The target was a bacterial ribosomal protein, possibly just one domain of it, and the binder was a 122-residue nanobody. Every structure and every statement about binding here is a prediction from a modelled interface, and none was measured.

Target sequence: MKKGSGCSWQGTGKKGTEDSFQGAEKRQDANSYLTFEDLEVWKRASRLSANIYKELASLKDFGFKDQITRSGLSIPSNIAEGIERESNKECINFLQYAKGSCGELRTQIYIGLDIGYISDEIGKQWIKETRELSAMLVGLMRSKRNNGSKKAGKKGAGGSFQGTS

Starting design: QVQLVESGGGLVQPGGSLRLSCAASGFTSSLSIMGWYRQAPGKQRELVARFVSPSRQIYADSVKGRFTISGDNAKNTVYLQMNSLKPEDTAVYYCNAFVFDVEDISSSGFYWGQGTQVTVSS

Computed backbone of the complex, before any changes:
């Protein structure tokens, strides 16, 4: 069994790895096996998901409960998928999906607040968390883009795209 | 323990259809997001479709309009309807689930089926 890891391979700090890989390369530091479980954004998204599920466990509106818990779960799921991709471009696409799920979840939290399914105190905490997660995802996507296309000082702003790679 | 069982693969002529099924079992009180991936010889495994919810599905560009993913939450099952199949769709198709354990998030993770072969040839 092989262990695939994140969107871009970064080979510093690796420790004790796939030693059955005599022909594999030279990634031996612990940090060379960065996995999505190590990311703060994944940990926080997972905790938010669990909290939503637990807080709404007694809710009788099963349709609302099902939709909001699935929206919550899709955040850590998409982060994990993105980190498992070998291509930075694919990683960024999945991180974009995760960010979209943050917005969808935040909308559902506002609705839950308005109809009384979610208390004001908890709803404010969850809204804040979805905003922070979204910001962390933007930062992570920016980091992956810079790391994967750091060949020339590209001005990817303007209308001309340079260095699609 | 969690198991994913795929079915429905096979040999089909170009333009034909197949329907894949994947049933997950072994959950206790977990949530899951399921999908399909494929791997052709010499290529990396790629996402085909992901069923996030009844209102949200994700498709690879190469299958959009031809494949449809659907789910049955009561059975923890996901289906992939594959229409207008092409030789380039030939691959091993893997069911995947991200299973979330709300009581112990550290035991959450990805689970994979053993794969089912889809071969499209004239």
């Amino acid at each position: 069994m092989k262990k695939g890891s994140g969107c871009s391979w970064q080979g510093t700090g690796k420790k004790g790895t796939e030693d059955s890989f005599q022909g594999a390369e030279k990634r031996q530091d612990a940090n060379s096996y960065l996995t999505f479980e190590d990311l703060e954004v994944w940990k926080r998204a997972s905790r938010l998901s669990a909290n939503i599920y637990k807080e709404l466990a007694s809710l009788k509106d099963f349709g609302f409960k099902d939709q909001i818990t699935r929206s919550g779960l899709s955040i850590p799921s998409n982060i994990a998928e993105g980190i498992e991709r070998e291509s930075n471009k694919e990683c960024i696409n999945f991180l974009q999906y995760a960010k979209g799920s943050c917005g969808e979840l935040r909308t559902q939290i506002y609705i839950g607040l308005d109809i009384g399914y979610i208390s004001d105190e908890i709803g404010k905490q969850w809204i804040k968390e979805t905003r922070e997660l979204s910001a962390m995802l933007v930062g992570l996507m920016r980091s992956k883009r810079n790391n994967g296309s750091k060949k020339a000082g590209k001005k990817g702003a303007g209308g001309s795209f340079q260095g699609t790679s | 323990q969690v198991q994913l069982v795929e079915s429905g693969g096979g040999l089909v002529q170009p333009g034909g259809s197949l329907r894949l099924s994947c049933a997950a079992s072994g959950f206790t009180s977990s949530l899951s997001i399921m999908g399909w991936y494929r791997q052709a010889p010499g290529k990396q495994r790629e996402l085909v479709a992901r069923f996030v919810s009844p209102s949200r599905q994700i498709y690879a560009d190469s299958v959009k309009g031809r494949f449809t993913i659907s789910g049955d939450n009561a059975k923890n099952t996901v289906y992939l309807q594959m229409n207008s199949l092409k030789p380039e769709d030939t691959a091993v198709y893997y069911c995947n689930a991200f299973v979330f354990d709300v009581e112990d998030i550290s035991s959450s993770g990805f689970y994979w089926g053993q794969g089912t072969q889809v071969t499209v040839s004239s």

Residues are numbered sequentially along each chain, without an antibody numbering scheme. The starting design lay across the target's helices. CDR1 reached target Y53, R70, L73 and S74, while CDR2 made polar contacts with R70, N78, E81 and E104. CDR3 laid hydrophobic side chains over a surface that included target F36, S46, A50, L73 and A80, and the framework met target E81, R85, E86 and F94. Each trial modified the current lead, which at first was this design.

Trial 1 made the substitutions R56->N in CDR2 and F100->L in CDR3. R56 had formed a salt bridge with target E104, and F100 had rested on target S46, S49, A50 and L73. Through this pair, predicted affinity rose sharply, and the variant became the current lead. N56 hydrogen-bonded to E104, L100 kept all four neighbours, and binder F98 gained target W42 and P76. The smaller leucine may have let CDR3 settle closer, though neither substitution was tested alone.

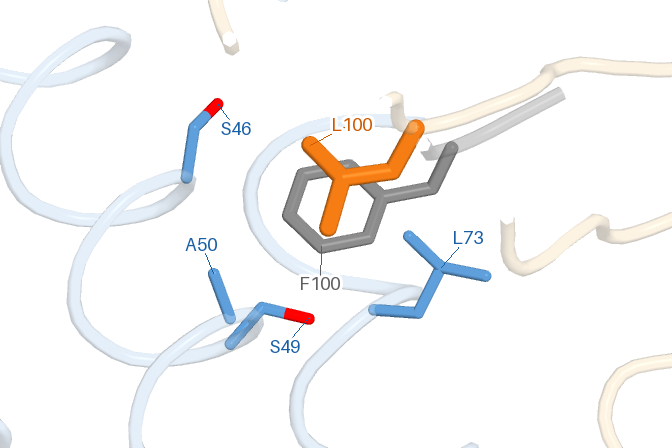
F100->L beside target S46, S49, A50 and L73, with the old side chain gray, the new one orange and target residues blue. These views use one predicted model apiece and draw its polar contacts as dashes; the description keeps to bonds found in a majority of the models.

Trial 2 combined S53->K in CDR2 with F98->I in CDR3. S53 had only grazed target R70, whereas F98 lay against target W42, L73, P76 and S77. The computed verdict was greatly reduced binding, and no reliable pose emerged. Isoleucine probably could not cover the ring's broad footprint, and lysine may have been repelled by R70.

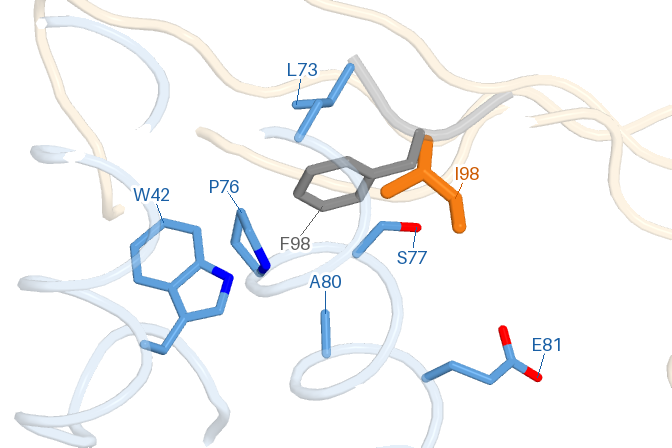
F98->I near target W42, L73, P76 and S77, with the variant overlaid on the earlier pose.

Trial 3 tested S53->T and G109->A, at positions that had brushed target R70 and F36 respectively. The mutant was classed as affinity-neutral in the prediction, so the current lead stayed. T53 leaned on R70, while A109 had no lasting contact. These peripheral sites apparently had room for a methyl group but little use for one.

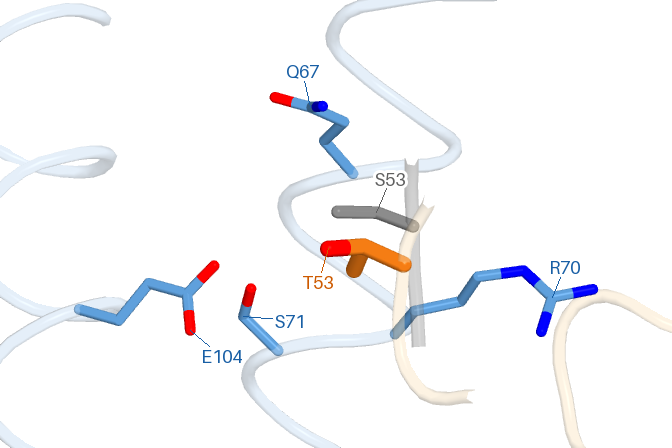
S53->T with target Q67, R70, S71 and E104.

Trial 4 introduced T28->I in CDR1 and S107->A in CDR3, where neither old residue had held a steady target contact. The modelled variant bound more tightly than the current lead and replaced it. I28 just reached target Y53 and the backbone of A107 hydrogen-bonded to target K14, although binder I33 lost target S74. Since the new bond used the backbone, any benefit from alanine may have come through loop shape.

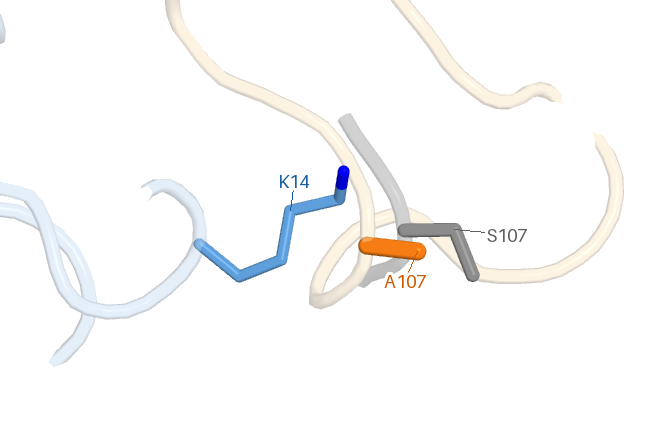
S107->A near target K14, with the old binder overlaid on the new pose.

Trial 5 paired V52->L in CDR2 with A107->P. V52 had sat on target S74 and made a backbone hydrogen bond to target R70, and A107 had its bond to target K14. As for the consequences, predicted binding worsened greatly. The pose moved, both hydrogen bonds disappeared, and binder I105 left target K43. Leucine still touched S74 but may have fitted less well than valine, and proline may have bent CDR3 away from K14.

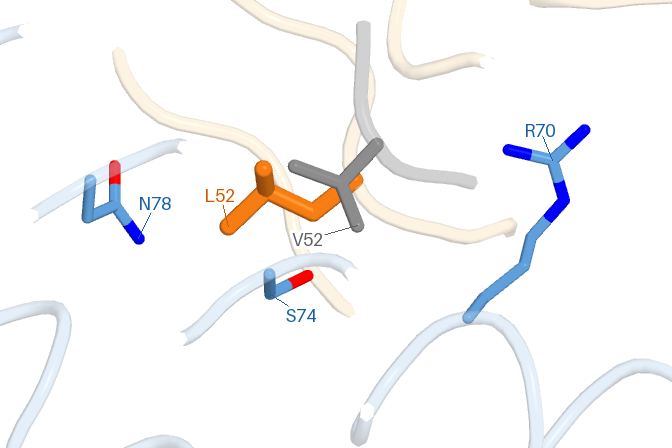
V52->L with target R70, S74 and N78.

Trial 6 made L31->W in CDR1 and F110->K in CDR3. L31 had rested on target Y53, and F110 on target F36 and A80. With these substitutions, expected binding went down steeply. In a shifted pose, W31 still met Y53, while K110 kept F36, lost A80 and formed a salt bridge with target E84. The new charge pair did not rescue the design, perhaps because this patch needed a broad nonpolar face, or because tryptophan was too bulky.

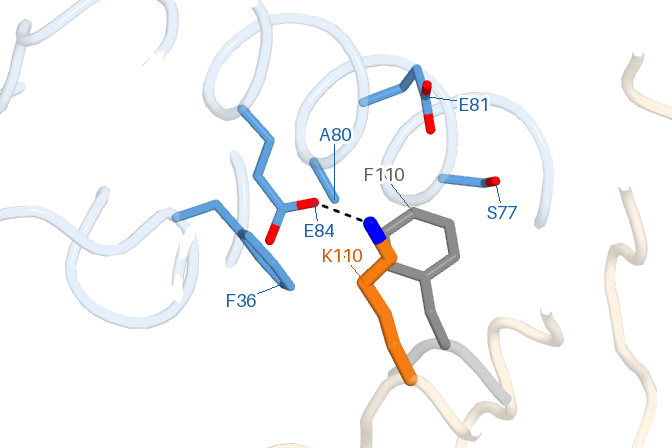
F110->K with target F36, S77, A80, E81 and E84.

Trial 7 placed leucines in CDR3 with G109->L and Y111->L. Both old residues had made only glancing contact with target K14. Through this change, computed affinity fell a long way. The binder shifted and neither leucine held the target, though binder I33 regained target S74. The contacts do little to explain so large a loss. Alanine had seemed acceptable at 109, so leucine's greater bulk or the missing tyrosine may have disturbed the loop.

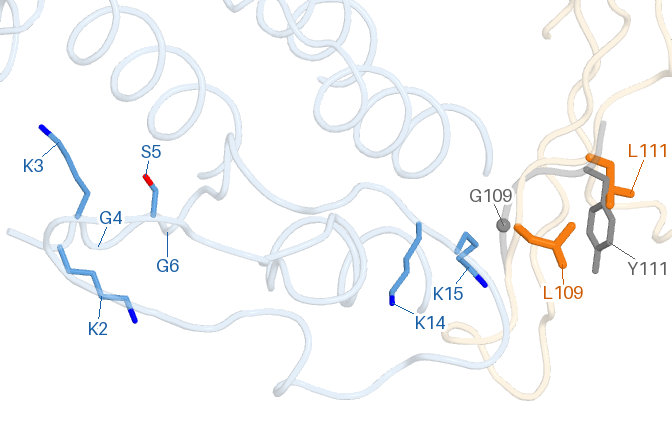
Y111->L and G109->L near target K2 to G6, K14 and K15.

Trial 8 tried N56->Y and L100->V. N56 had hydrogen-bonded to target E104, and L100 had covered target S46, S49, A50 and L73. The model's verdict was much weaker binding. Y56 found no steady partner and V100 lost S49. As the pose changed, binder I58, N73 and V102 also gave up contacts with target Y97, R70 and K54 respectively. Valine was plausibly too short, and tyrosine poorly placed to reach E104.

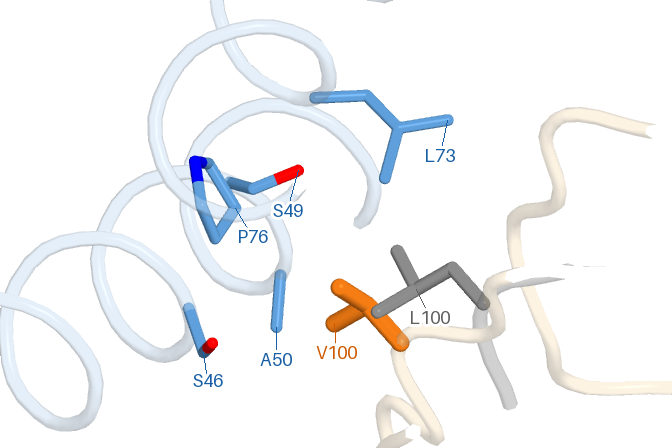
L100->V with target S46, S49, A50, L73 and P76.

Trial 9 altered CDR1 with S29->F and S32->G. Both serines had hydrogen-bonded to target R70 through their backbones. The prediction classed this mutant as affinity-enhancing, and it became the current lead. In an adjusted pose, G32 kept its bond and F29 only skimmed R70. Binder S30 gained backbone bonds to target Y53 and R70, and I33 returned to target S74, while binder N73 lost R70 and V102 lost Y53. The gain probably reflected a reseated loop, which flexible glycine may have allowed.

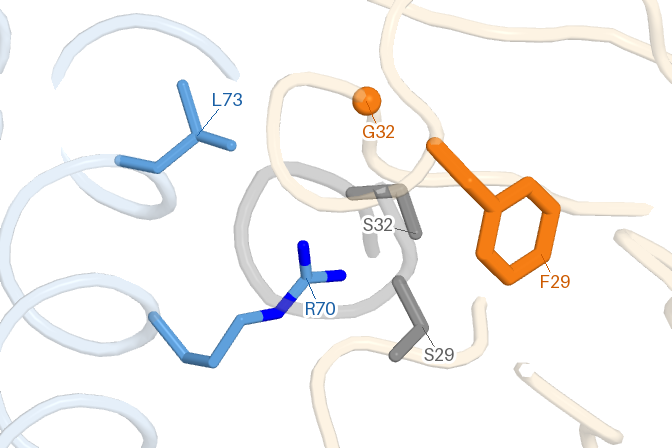
S32->G and S29->F with target R70 and L73.

Trial 10 combined L31->S with F98->I. L31 had lain against target Y53, and F98 now spanned target W42, L73, P76, S77 and A80. Taken together, the two were predicted to leave the binder far weaker than the current lead. The model could not place it with confidence. Both substitutions removed nonpolar surface, and a second collapse involving I98 suggested, without proving, that the ring mattered.

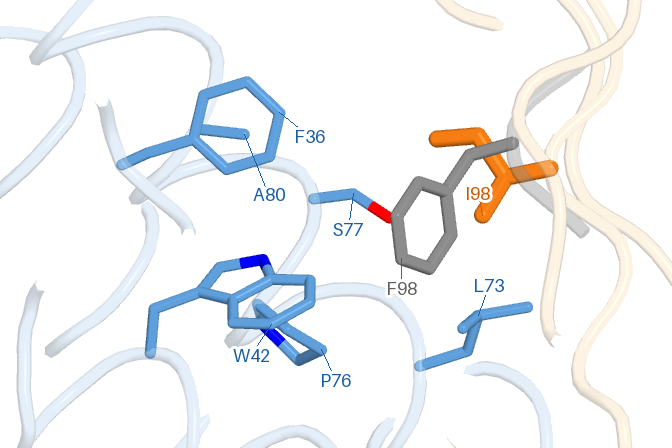
F98->I with target F36, W42, L73, P76, S77 and A80.

Trial 11 made R50->T in CDR2 and F98->W. R50 had a hydrogen bond to target S77 and a salt bridge with target E81, next to the patch under F98. The consequence was far worse predicted binding, with no dependable pose. Threonine has neither arginine's reach nor its charge, and tryptophan may have overfilled a site suited to phenylalanine.

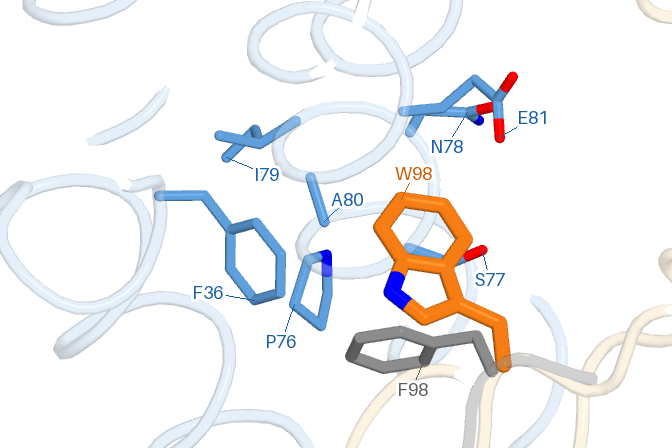
F98->W near target F36 and P76 to E81, with the variant overlaid on the earlier pose.

Trial 12 introduced L31->A and R50->S, shortening the side chains that had met target Y53 and target S77 and E81 respectively. When both were made, modelled binding dropped heavily, and again no trustworthy pose was found. Losing the salt bridge was a likely cause, here as with threonine, but reduced cover of Y53 could also have contributed.

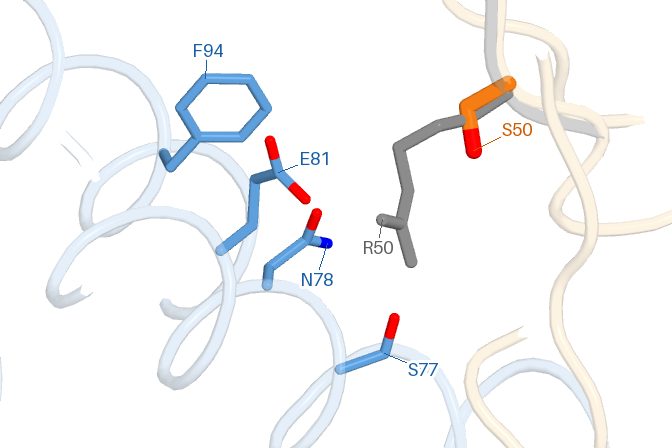
R50->S near target S77, N78, E81 and F94, with the variant overlaid on the earlier pose.

Trial 13 changed CDR3 with L100->P and I105->L. L100 had touched target S46, S49, A50, Y53 and L73, and I105 had touched target K43, S46 and R47. Through these substitutions, expected affinity fell sharply. The pose shifted, P100 retained only Y53 and L73, and L105 lost K43. Binder S30 and S53 also came away from target R70. Proline probably filled the site poorly and constrained the backbone.

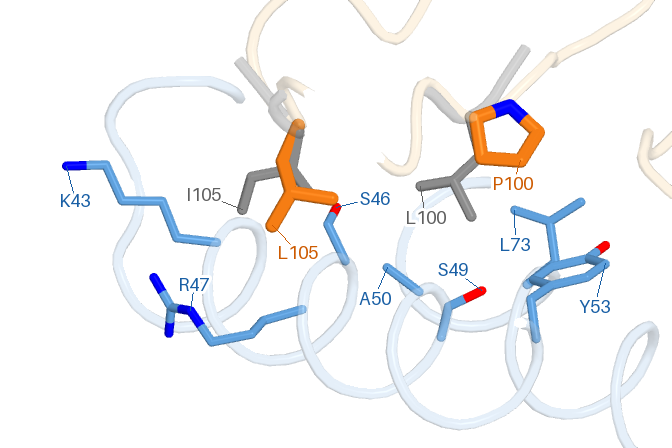
L100->P and I105->L with target K43, S46, R47, S49, A50, Y53 and L73.

Trial 14 paired N56->W with F110->D. By then N56 was only lightly in touch with target E104, while F110 lay on target F36, A80, E81 and E84. The predicted verdict was severely reduced binding, and no convincing pose remained. Aspartate would have replaced a nonpolar ring with a negative charge beside two glutamates, and tryptophan may have been too large at 56.

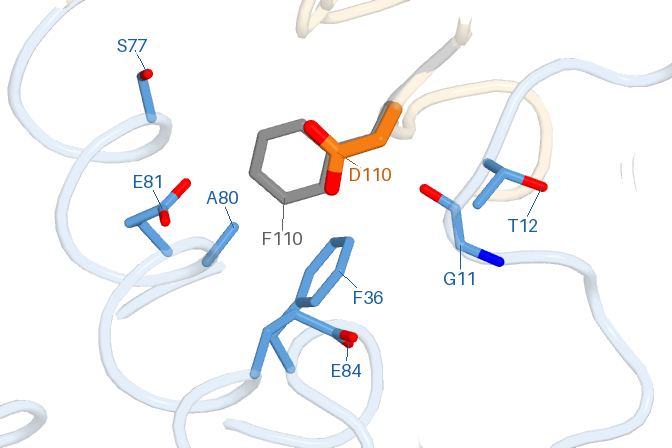
F110->D near target F36, A80, E81 and E84, with the variant overlaid on the earlier pose.

Trial 15 made S30->R and restored the original ring with L100->F. The backbone of S30 had bonded to target Y53 and R70, and L100 had occupied its site between target S46 and L73. The computed classification was strongly affinity-reducing. R30 kept only the R70 bond. F100 touched the same residues as leucine, but binder F98 lost target W42 and P76, and binder R50 lost its salt bridge with target E81. This mirrored trial 1 and suggested that a ring at 100 hindered the seating of F98, though arginine near R70 may also have hurt.

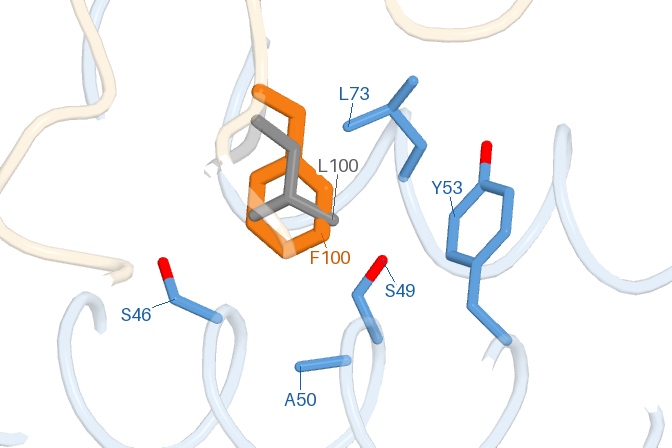
L100->F with target S46, S49, A50, Y53 and L73.

Trial 16 tested V52->D and F110->G. V52 had engaged target R70 and S74, and F110 had covered target F36, A80, E81 and E84. The pair was predicted to bind far less tightly than the current lead. D52 kept its contacts and added a hydrogen bond to S74, but G110 merely brushed target W9. In the altered pose, binder R50 lost its salt bridge with target E81 and binder W112 left target F21. Removing the ring probably unseated this side of the interface, and aspartate may have been a poor replacement for nonpolar valine.

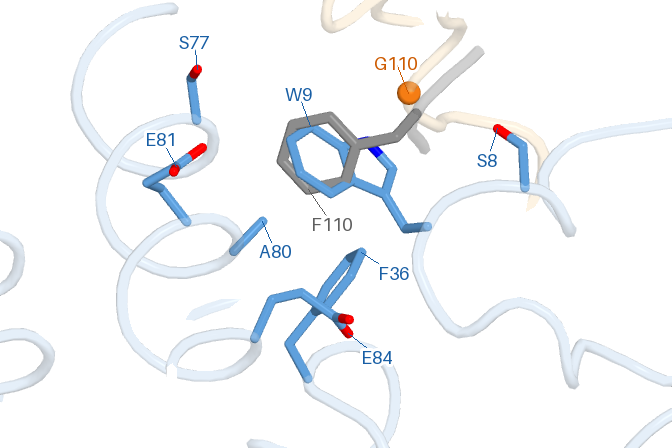
F110->G with target S8, W9, F36, S77, A80, E81 and E84.

The best design overall came from trial 9 and carried T28->I, S29->F, S32->G, R56->N, F100->L and S107->A. It had a confidently modelled interface and was predicted to bind far better than the starting design.

Final design: QVQLVESGGGLVQPGGSLRLSCAASGFIFSLGIMGWYRQAPGKQRELVARFVSPSNQIYADSVKGRFTISGDNAKNTVYLQMNSLKPEDTAVYYCNAFVLDVEDISASGFYWGQGTQVTVSS

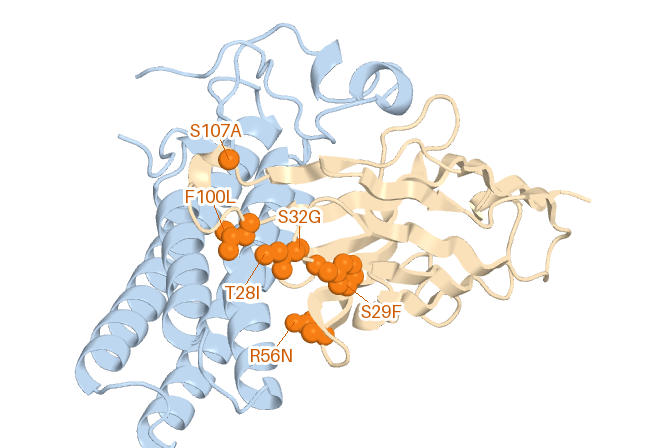
The whole final complex, with the target pale blue, the binder pale orange and the side chains that differ from the start as orange spheres.

Because substitutions always came in pairs, the preferences at single positions remain inferences. The predictions favored a nonpolar CDR3 core, with phenylalanine at 98 over target W42, L73 and P76, phenylalanine at 110 over target F36 and A80, and leucine at 100 between target S46 and L73. Around that core, they favored arginine at 50 for target E81, leucine at 31 for target Y53, valine at 52 for target S74, and a CDR1 backbone able to hydrogen-bond to target R70. A small polar residue suited position 56, near target E104.

The predictions argued against resizing the core side chains, replacing the ring at 110 with a charge or with glycine, and shortening R50. Designs also fared badly with proline at 100 or 107, aromatics at 56, or added positive charge near target R70. An extra salt bridge or hydrogen bond did not rescue the variants that gave up the nonpolar fit at 110.